# Nanobody mutations against a bacterial KR domain-containing protein

The site on this bacterial KR domain-containing protein poses a mixed chemical problem: acidic and basic side chains lie beside hydrophobic ones where a helix meets a strand. A binder must cover the nonpolar surface while accommodating both kinds of charge. All structures and binding effects described here are computed, and none is measured.

Target sequence: MKLKRRVAIVTGGASGIGAATVRRFVAEGATVVLTDLSERGELLAHELAGAGYAVRSSRVDVTRKHEVRELVAAVVLEFDRLDIMVANAGIAQQAVPVESLTSEAWR

Starting nanobody: QVQLVESGGGLVQPGRSLRLSCAASGYTVGIGRMAWYRQAPGKQRELVASISGRGNTNYADSVKGRFTISRDNGKNTVYLQMNSLKPEDTAVYYCNVRGGEYWGQGTQVTVSS

Predicted structure:
């Protein structure tokens, strides 16, 4: 599994290329947080979690900086790391080691 | 949507025990960190205990050795075992997921003679 123990955010992850990316990432062993403003995101996350994959959704408006910052902080608190962030308009991979975040993200 | 339902609170005498439950729906217990917080009247909400996706636990100093966080992934539920309860443990207890994004409605714990 190429992404074993990796943590990814996939923006726009409930439709089209985003959903395919989410499915591919969880199949390769990643934990995935997908973002979508619609309930489709929660439905996809529910389907994949029911199949035993480590996935959840988040309703985040990715055009708003404070929501994205809060999402990243929450993901690091939840999973202790963030390795990959995939933008819906294209695919970009970026590793963010958990040690680059302060201990105050806990509280 | 994510829903968290706390239960198991009540009125108990000092020195007794309670077990709180947090049943989750729309979120898979065990994929990430979950936590218990509490809020006494007029005070800020404070962290009590957390359990990471890998199972590592963390406790507030005031409850170490008395409280135990655990989970049952098959029941999609996280627990807080509270032993040796003291009056200062009186609070509404909340469970929390997704880095604080989702909270339950809380369950009241009252420790009083």
């Amino acid at each position: 599994m190429k992404l074993k123990r990796r943590v990814a955010i996939v923006t726009g992850g409930a439709s089209g290329i985003g959903a395919a990316t989410v499915r591919r990432f969880v199949a390769e062993g990643a934990t995935v947080v997908l973002t979508d403003l619609s309930e489709r995101g929660e439905l996809l996350a529910h389907e994949l979690a029911g199949a035993g994959y480590a996935v959840r959704s988040s309703r985040v408006d990715v055009t708003r900086k404070h929501e994205v910052r809060e999402l990243v902080a929450a993901v690091v608190l939840e999973f202790d790391r963030l390795d990959i962030m995939v933008a819906n308009a294209g695919i970009a991979q970026q590793a963010v080691p958990v040690e680059s975040l302060t201990s105050e993200a806990w509280r | 949507q994510v829903q968290l339902v706390e239960s198991g609170g009540g009125l108990v005498q000092p020195g007794r025990s309670l077990r709180l439950s947090c049943a989750a729906s729309g979120y898979t217990v065990g994929i990430g960190r979950m936590a218990w917080y509490r809020q006494a009247p007029g005070k800020q909400r404070e962290l009590v205990a957390s359990i990471s996706g890998r199972g590592n636990t963390n406790y507030a100093d005031s409850v170490k050795g008395r409280f135990t966080i655990s989970r049952d992934n098959g029941k999609n539920t996280v627990y807080l075992q509270m032993n040796s309860l003291k009056p200062e443990d009186t609070a509404v207890y909340y469970c929390n997921v997704r880095g604080g994004e989702y909270w339950g409605q809380g369950t009241q714990v009252t420790v009083s003679s």

Numbering runs sequentially along each chain, not by antibody convention. The starting nanobody is the initial running best.

## Y27→F

Y27→F makes predicted binding much weaker. In CDR1, binder Y27 lies against target R56 and E78 and hydrogen-bonds to E78. Phenylalanine keeps the ring but lacks the hydroxyl, and the variant has no reliable pose, suggesting that this hydrogen bond helps position the loop.

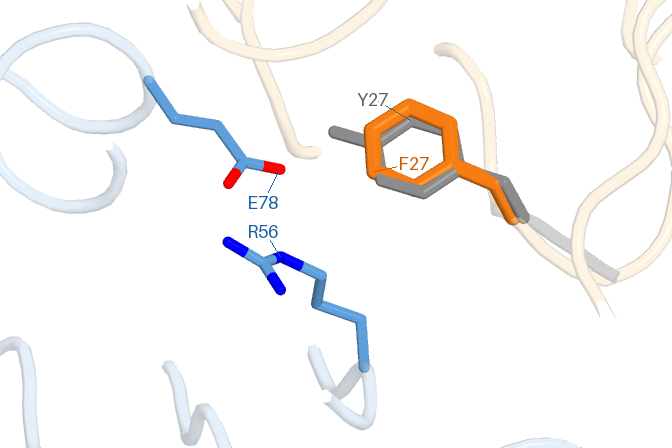
Y27→F overlaid on the earlier pose near target R56 and E78, with the old side chain gray, the new one orange and target residues blue. Each close-up shows one of several predicted models, with close polar atoms joined by dashes; the text goes by what most predictions agree on, which may be fewer bonds.

## G32→W

G32→W gives a far poorer predicted binder. Binder G32, in CDR1, only grazes target E78 and F79, and with tryptophan the complex cannot be modelled confidently. The loop may lack room for an indole or need glycine's backbone freedom.

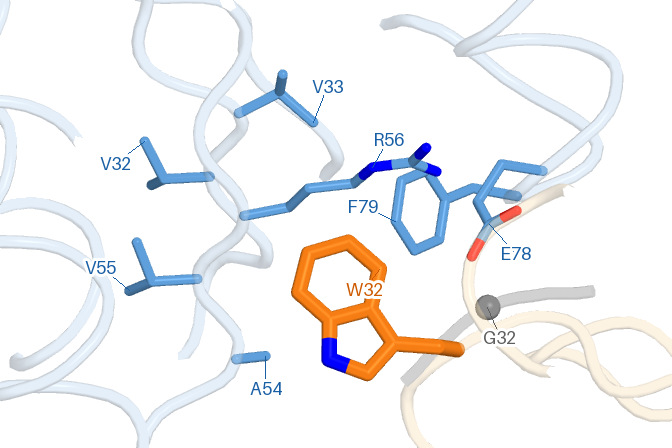
G32→W with target A54, R56, E78 and F79.

## G99→M

G99→M is predicted to be very harmful. Binder G99, in CDR3, brushes A74 on the target helix. Methionine could in principle extend that nonpolar contact, but no dependable pose emerges, perhaps because the loop sits too close to accept it.

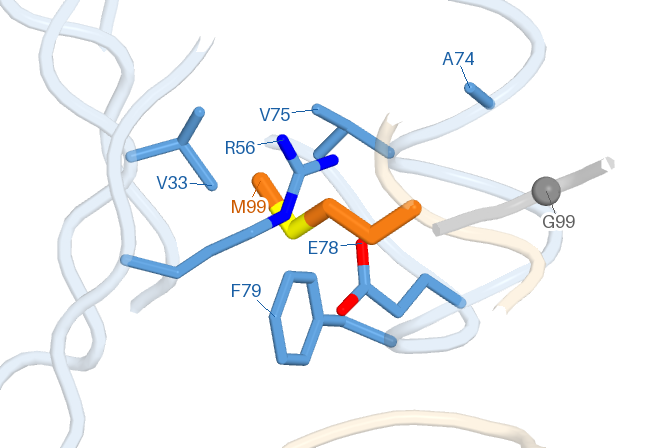
G99→M overlaid on the earlier pose near target A74, V75 and E78.

## R54→N

R54→N is predicted to be harmless, though it brings no gain. Neither residue at this CDR2 position contacts the target consistently, which plausibly explains why removing the charge matters little. The running best keeps arginine.

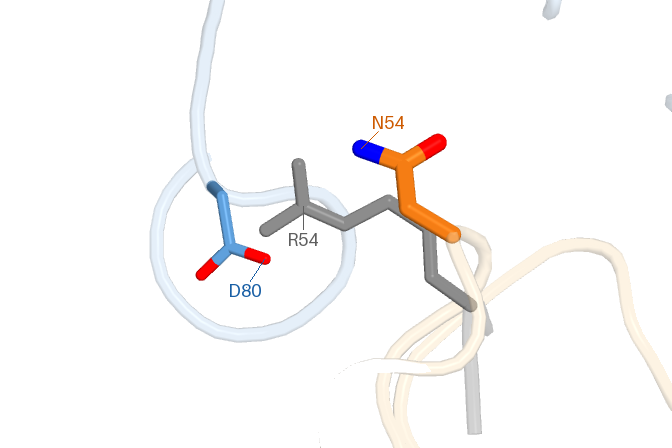
R54→N with target D80.

## I31→V/R33→W

The I31→V/R33→W variant is far inferior by the score. In CDR1, binder I31 rests on target A54 and F79. Binder R33 forms a salt bridge with target D80, hydrogen-bonds to the L77 backbone, and meets E78 through packing and a backbone-to-backbone hydrogen bond. Valine offers less nonpolar surface and tryptophan no charge; either could explain why the pose becomes uncertain.

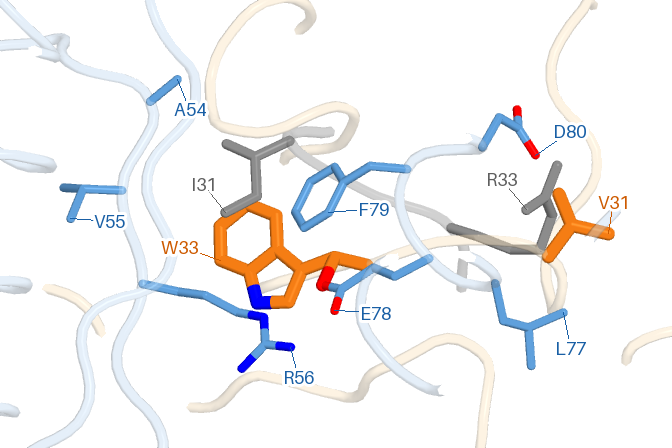
I31→V/R33→W with target A54, L77, E78, F79 and D80.

## G32→S/Y102→P

With G32→S/Y102→P, predicted binding is much weaker. Serine adds a small side chain beside target E78 and F79, while proline constrains CDR3 where binder Y102 has no stable target contact. No convincing pose remains, and the two effects cannot be separated.

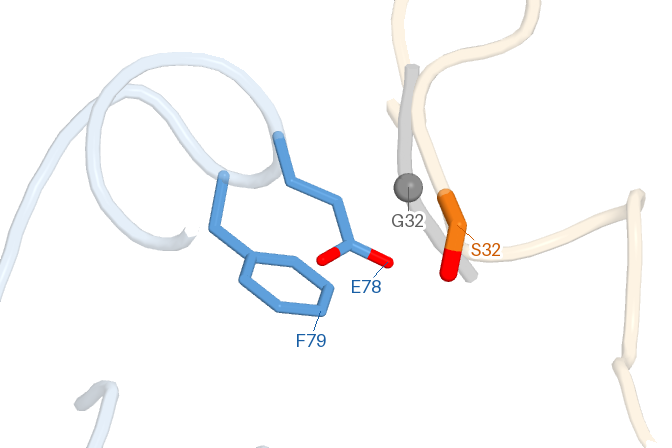
G32→S overlaid on the earlier pose near target E78 and F79.

## G32→T

G32→T alone is predicted to be strongly harmful. Glycine's faint contact with target E78 and F79 gives way to an unresolved placement. Since threonine is much smaller than tryptophan, even modest bulk, or the loss of flexibility, seems costly here.

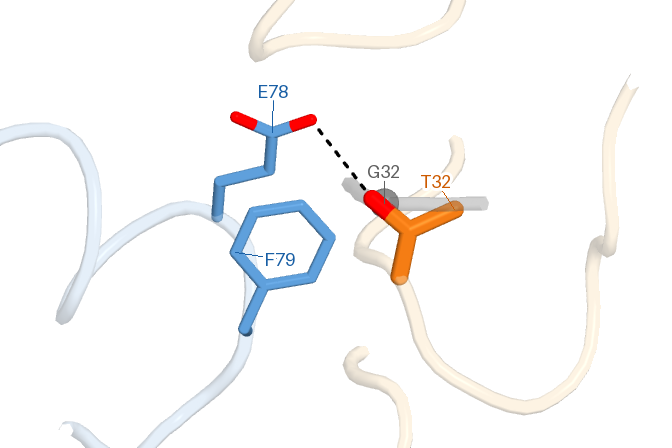
G32→T with target E78 and F79.

## Y27→R

Y27→R yields a much poorer predicted binder. Arginine could pair with target E78, but it removes the ring and brings positive charge toward target R56. The pose is unreliable, consistent with a need for both tyrosine's ring and its hydroxyl.

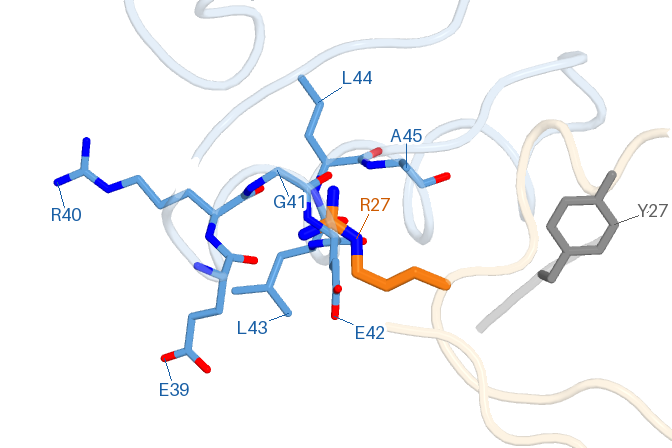
Y27→R overlaid on the earlier pose, with target residues E39 through A45.

## R98→A

R98→A is predicted to be helpful and becomes the running best. In CDR3, binder R98 lies against target R56, S58 and E78 and hydrogen-bonds to S58 and the S57 backbone, but its charge sits close to that of R56. With alanine the pose shifts: binder A98 meets target L77, and binder V97 gains contact with E78. Relief of repulsion and the new packing probably outweigh the lost hydrogen bonds.

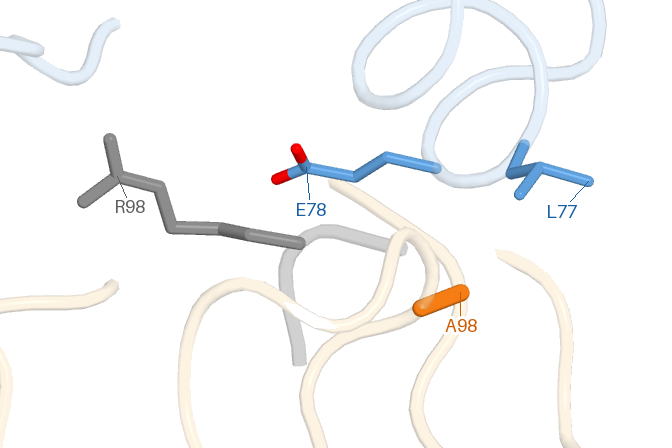
R98→A with target L77 and E78, the old binder overlaid on the new pose.

## I31→Y/E101→S

I31→Y/E101→S is far inferior by the score to the running best, which now carries A98. There, binder E101 in CDR3 forms a salt bridge with target R56 and a hydrogen bond to S58. Serine removes that charge, while tyrosine enlarges the side chain facing target A54 and F79. Either may be why no trustworthy pose results.

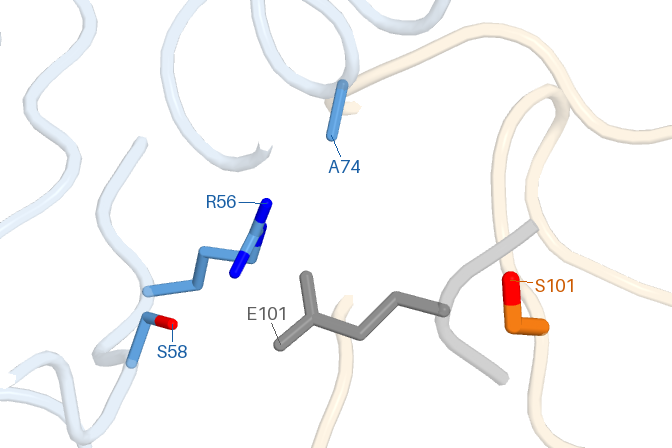
E101→S overlaid on the earlier pose near target R56, S58 and A74.

## A98→F

A98→F leaves predicted binding much weaker. Phenylalanine touches target L77 just as alanine does, so the contacts do not explain the loss. Taken with the arginine result, it suggests that this position prefers a small residue.

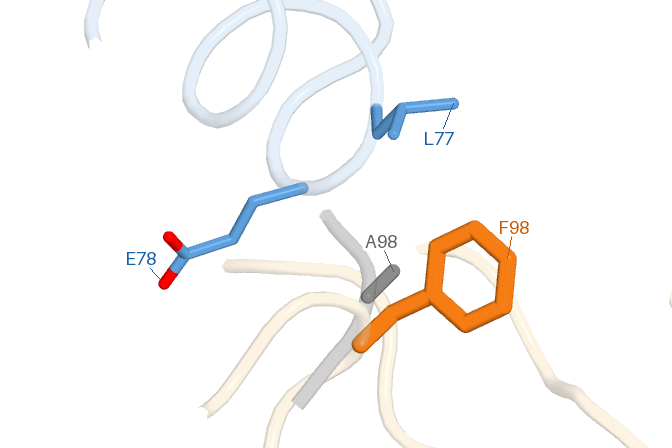
A98→F with target L77 and E78.

## R33→I

R33→I is predicted to be very harmful. Isoleucine can neither pair with target D80 nor donate a side-chain hydrogen bond to the L77 backbone, and the binder has no settled placement. This single mutation points to arginine's reach and charge as an anchor.

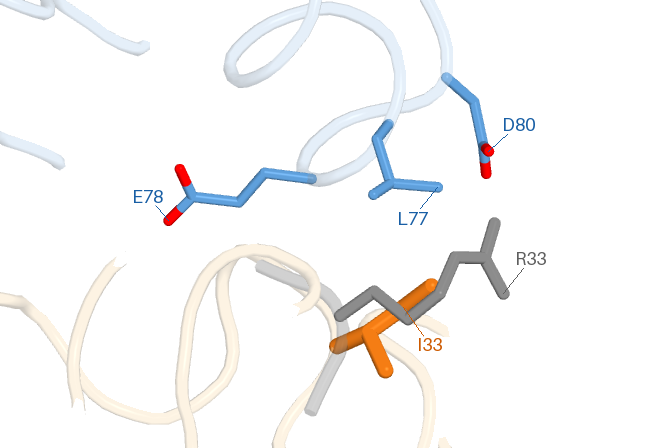
R33→I with target L77, E78 and D80.

## G32→W

On the A98 background, G32→W again gives a far poorer predicted binder. The light contact with target E78 and F79 is replaced by an uncertain pose, so the shift accompanying A98 apparently does not make tryptophan acceptable.

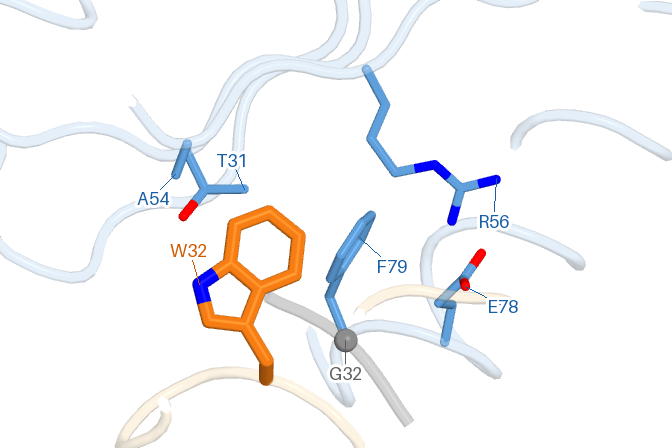
G32→W with target T31, A54, R56, E78 and F79.

## I31→L/G100→D

I31→L/G100→D makes predicted binding stronger, and both mutations enter the running best. Binder L31 retains isoleucine's contacts with target A54 and F79 and also reaches R56. Position 100 in CDR3 has no consistent target contact before or after, while binder E101 now approaches the like-charged target E70. Leucine's wider packing is a plausible cause, but neither mutation is tested alone.

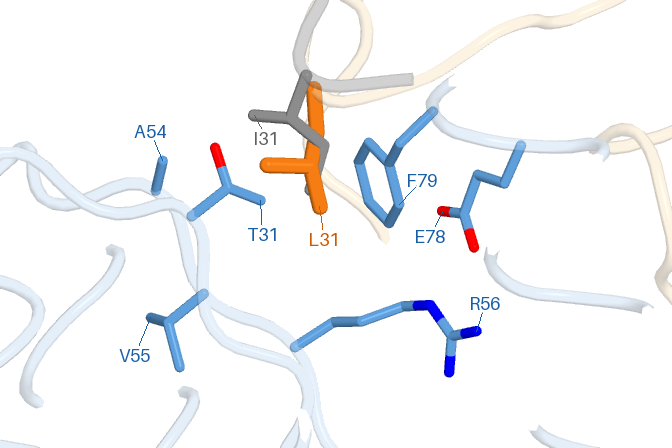
I31→L with target A54, R56 and F79.

## Y27→S/L31→F

Against this running best, Y27→S/L31→F is much inferior by the score. Serine lacks the ring that lies on target R56 and E78, and its hydroxyl probably falls short of E78. Phenylalanine may also crowd target A54, R56 and F79, where leucine fits. The resulting pose is indeterminate.

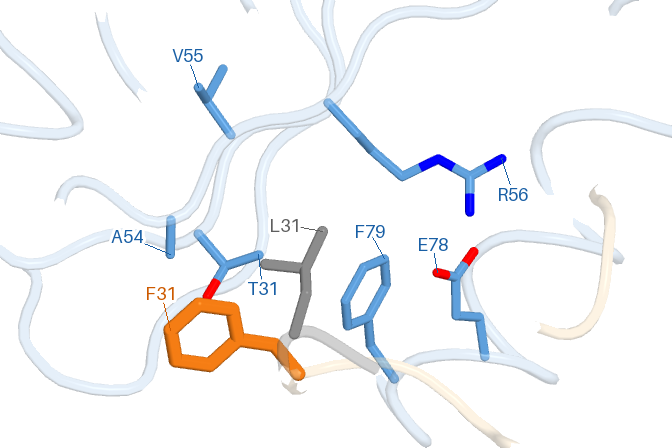
L31→F with target A54, R56 and F79.

## Y27→R/L31→W

Predicted binding is far weaker with Y27→R/L31→W. The pair replaces both CDR1 residues that lie on target R56, and no credible pose is found. Y27→R is already damaging alone in the starting design, so this says little about tryptophan itself.

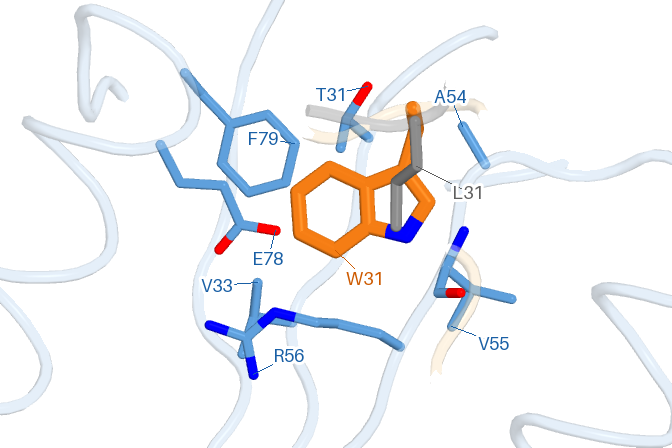
L31→W overlaid on the earlier pose near target A54, R56 and F79.

## G32→K/R33→N

G32→K/R33→N is predicted to be severely harmful, and the binder cannot be placed with confidence. Asparagine gives up the salt bridge to target D80, and lysine next door evidently does not compensate. Lysine also replaces the glycine beside target E78 and F79, so both mutations may contribute.

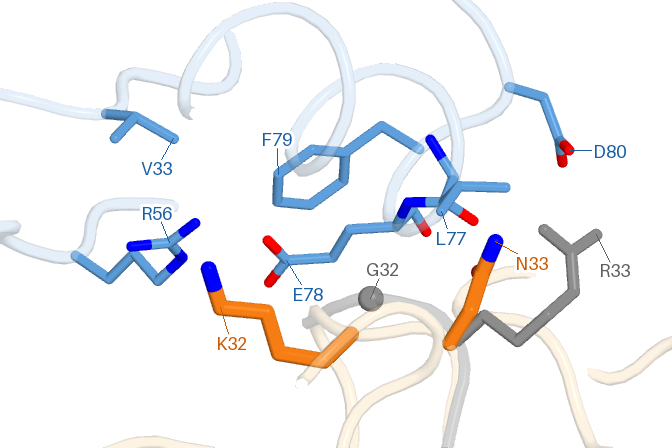
G32→K/R33→N overlaid on the earlier pose near target L77, E78, F79 and D80.

## The complex and what the target favors

The best design overall carries I31→L/R98→A/G100→D. It is a far better predicted binder than the starting nanobody, although its modelled interface is only moderately confident.

Final nanobody: QVQLVESGGGLVQPGRSLRLSCAASGYTVGLGRMAWYRQAPGKQRELVASISGRGNTNYADSVKGRFTISRDNGKNTVYLQMNSLKPEDTAVYYCNVAGDEYWGQGTQVTVSS

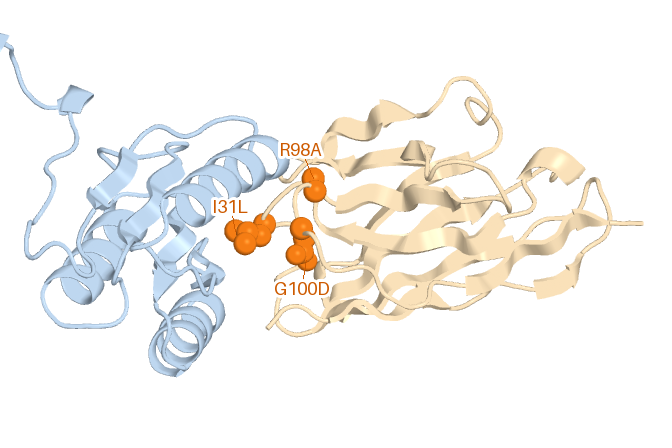
The whole final complex, with the target pale blue, the binder pale orange and side chains that differ from the start as orange spheres.

The predictions favor a CDR1 arranged around target E78. Binder position 27 calls for tyrosine, whose ring covers R56 and E78 and whose hydroxyl bonds to E78. Position 33 calls for arginine, reaching target D80 and the L77 backbone. Between them, glycine is preferred at 32, and a medium aliphatic residue suits 31, against target A54, R56 and F79. Aromatics at 31 fare badly, though only in paired mutations.

In CDR3, the predictions favor a small, uncharged residue at 98 against target L77, with binder V97 on E78 and glycine retained at 99. They argue against adding bulk at 32, 98 or 99, removing the polar groups at 27 or 33, or placing positive charge beside target R56, even when it brings hydrogen bonds. Two like-charge pairs remain, binder R54 near target R5 and binder E101 near target E70, and the benefit of removing them from this design is untested.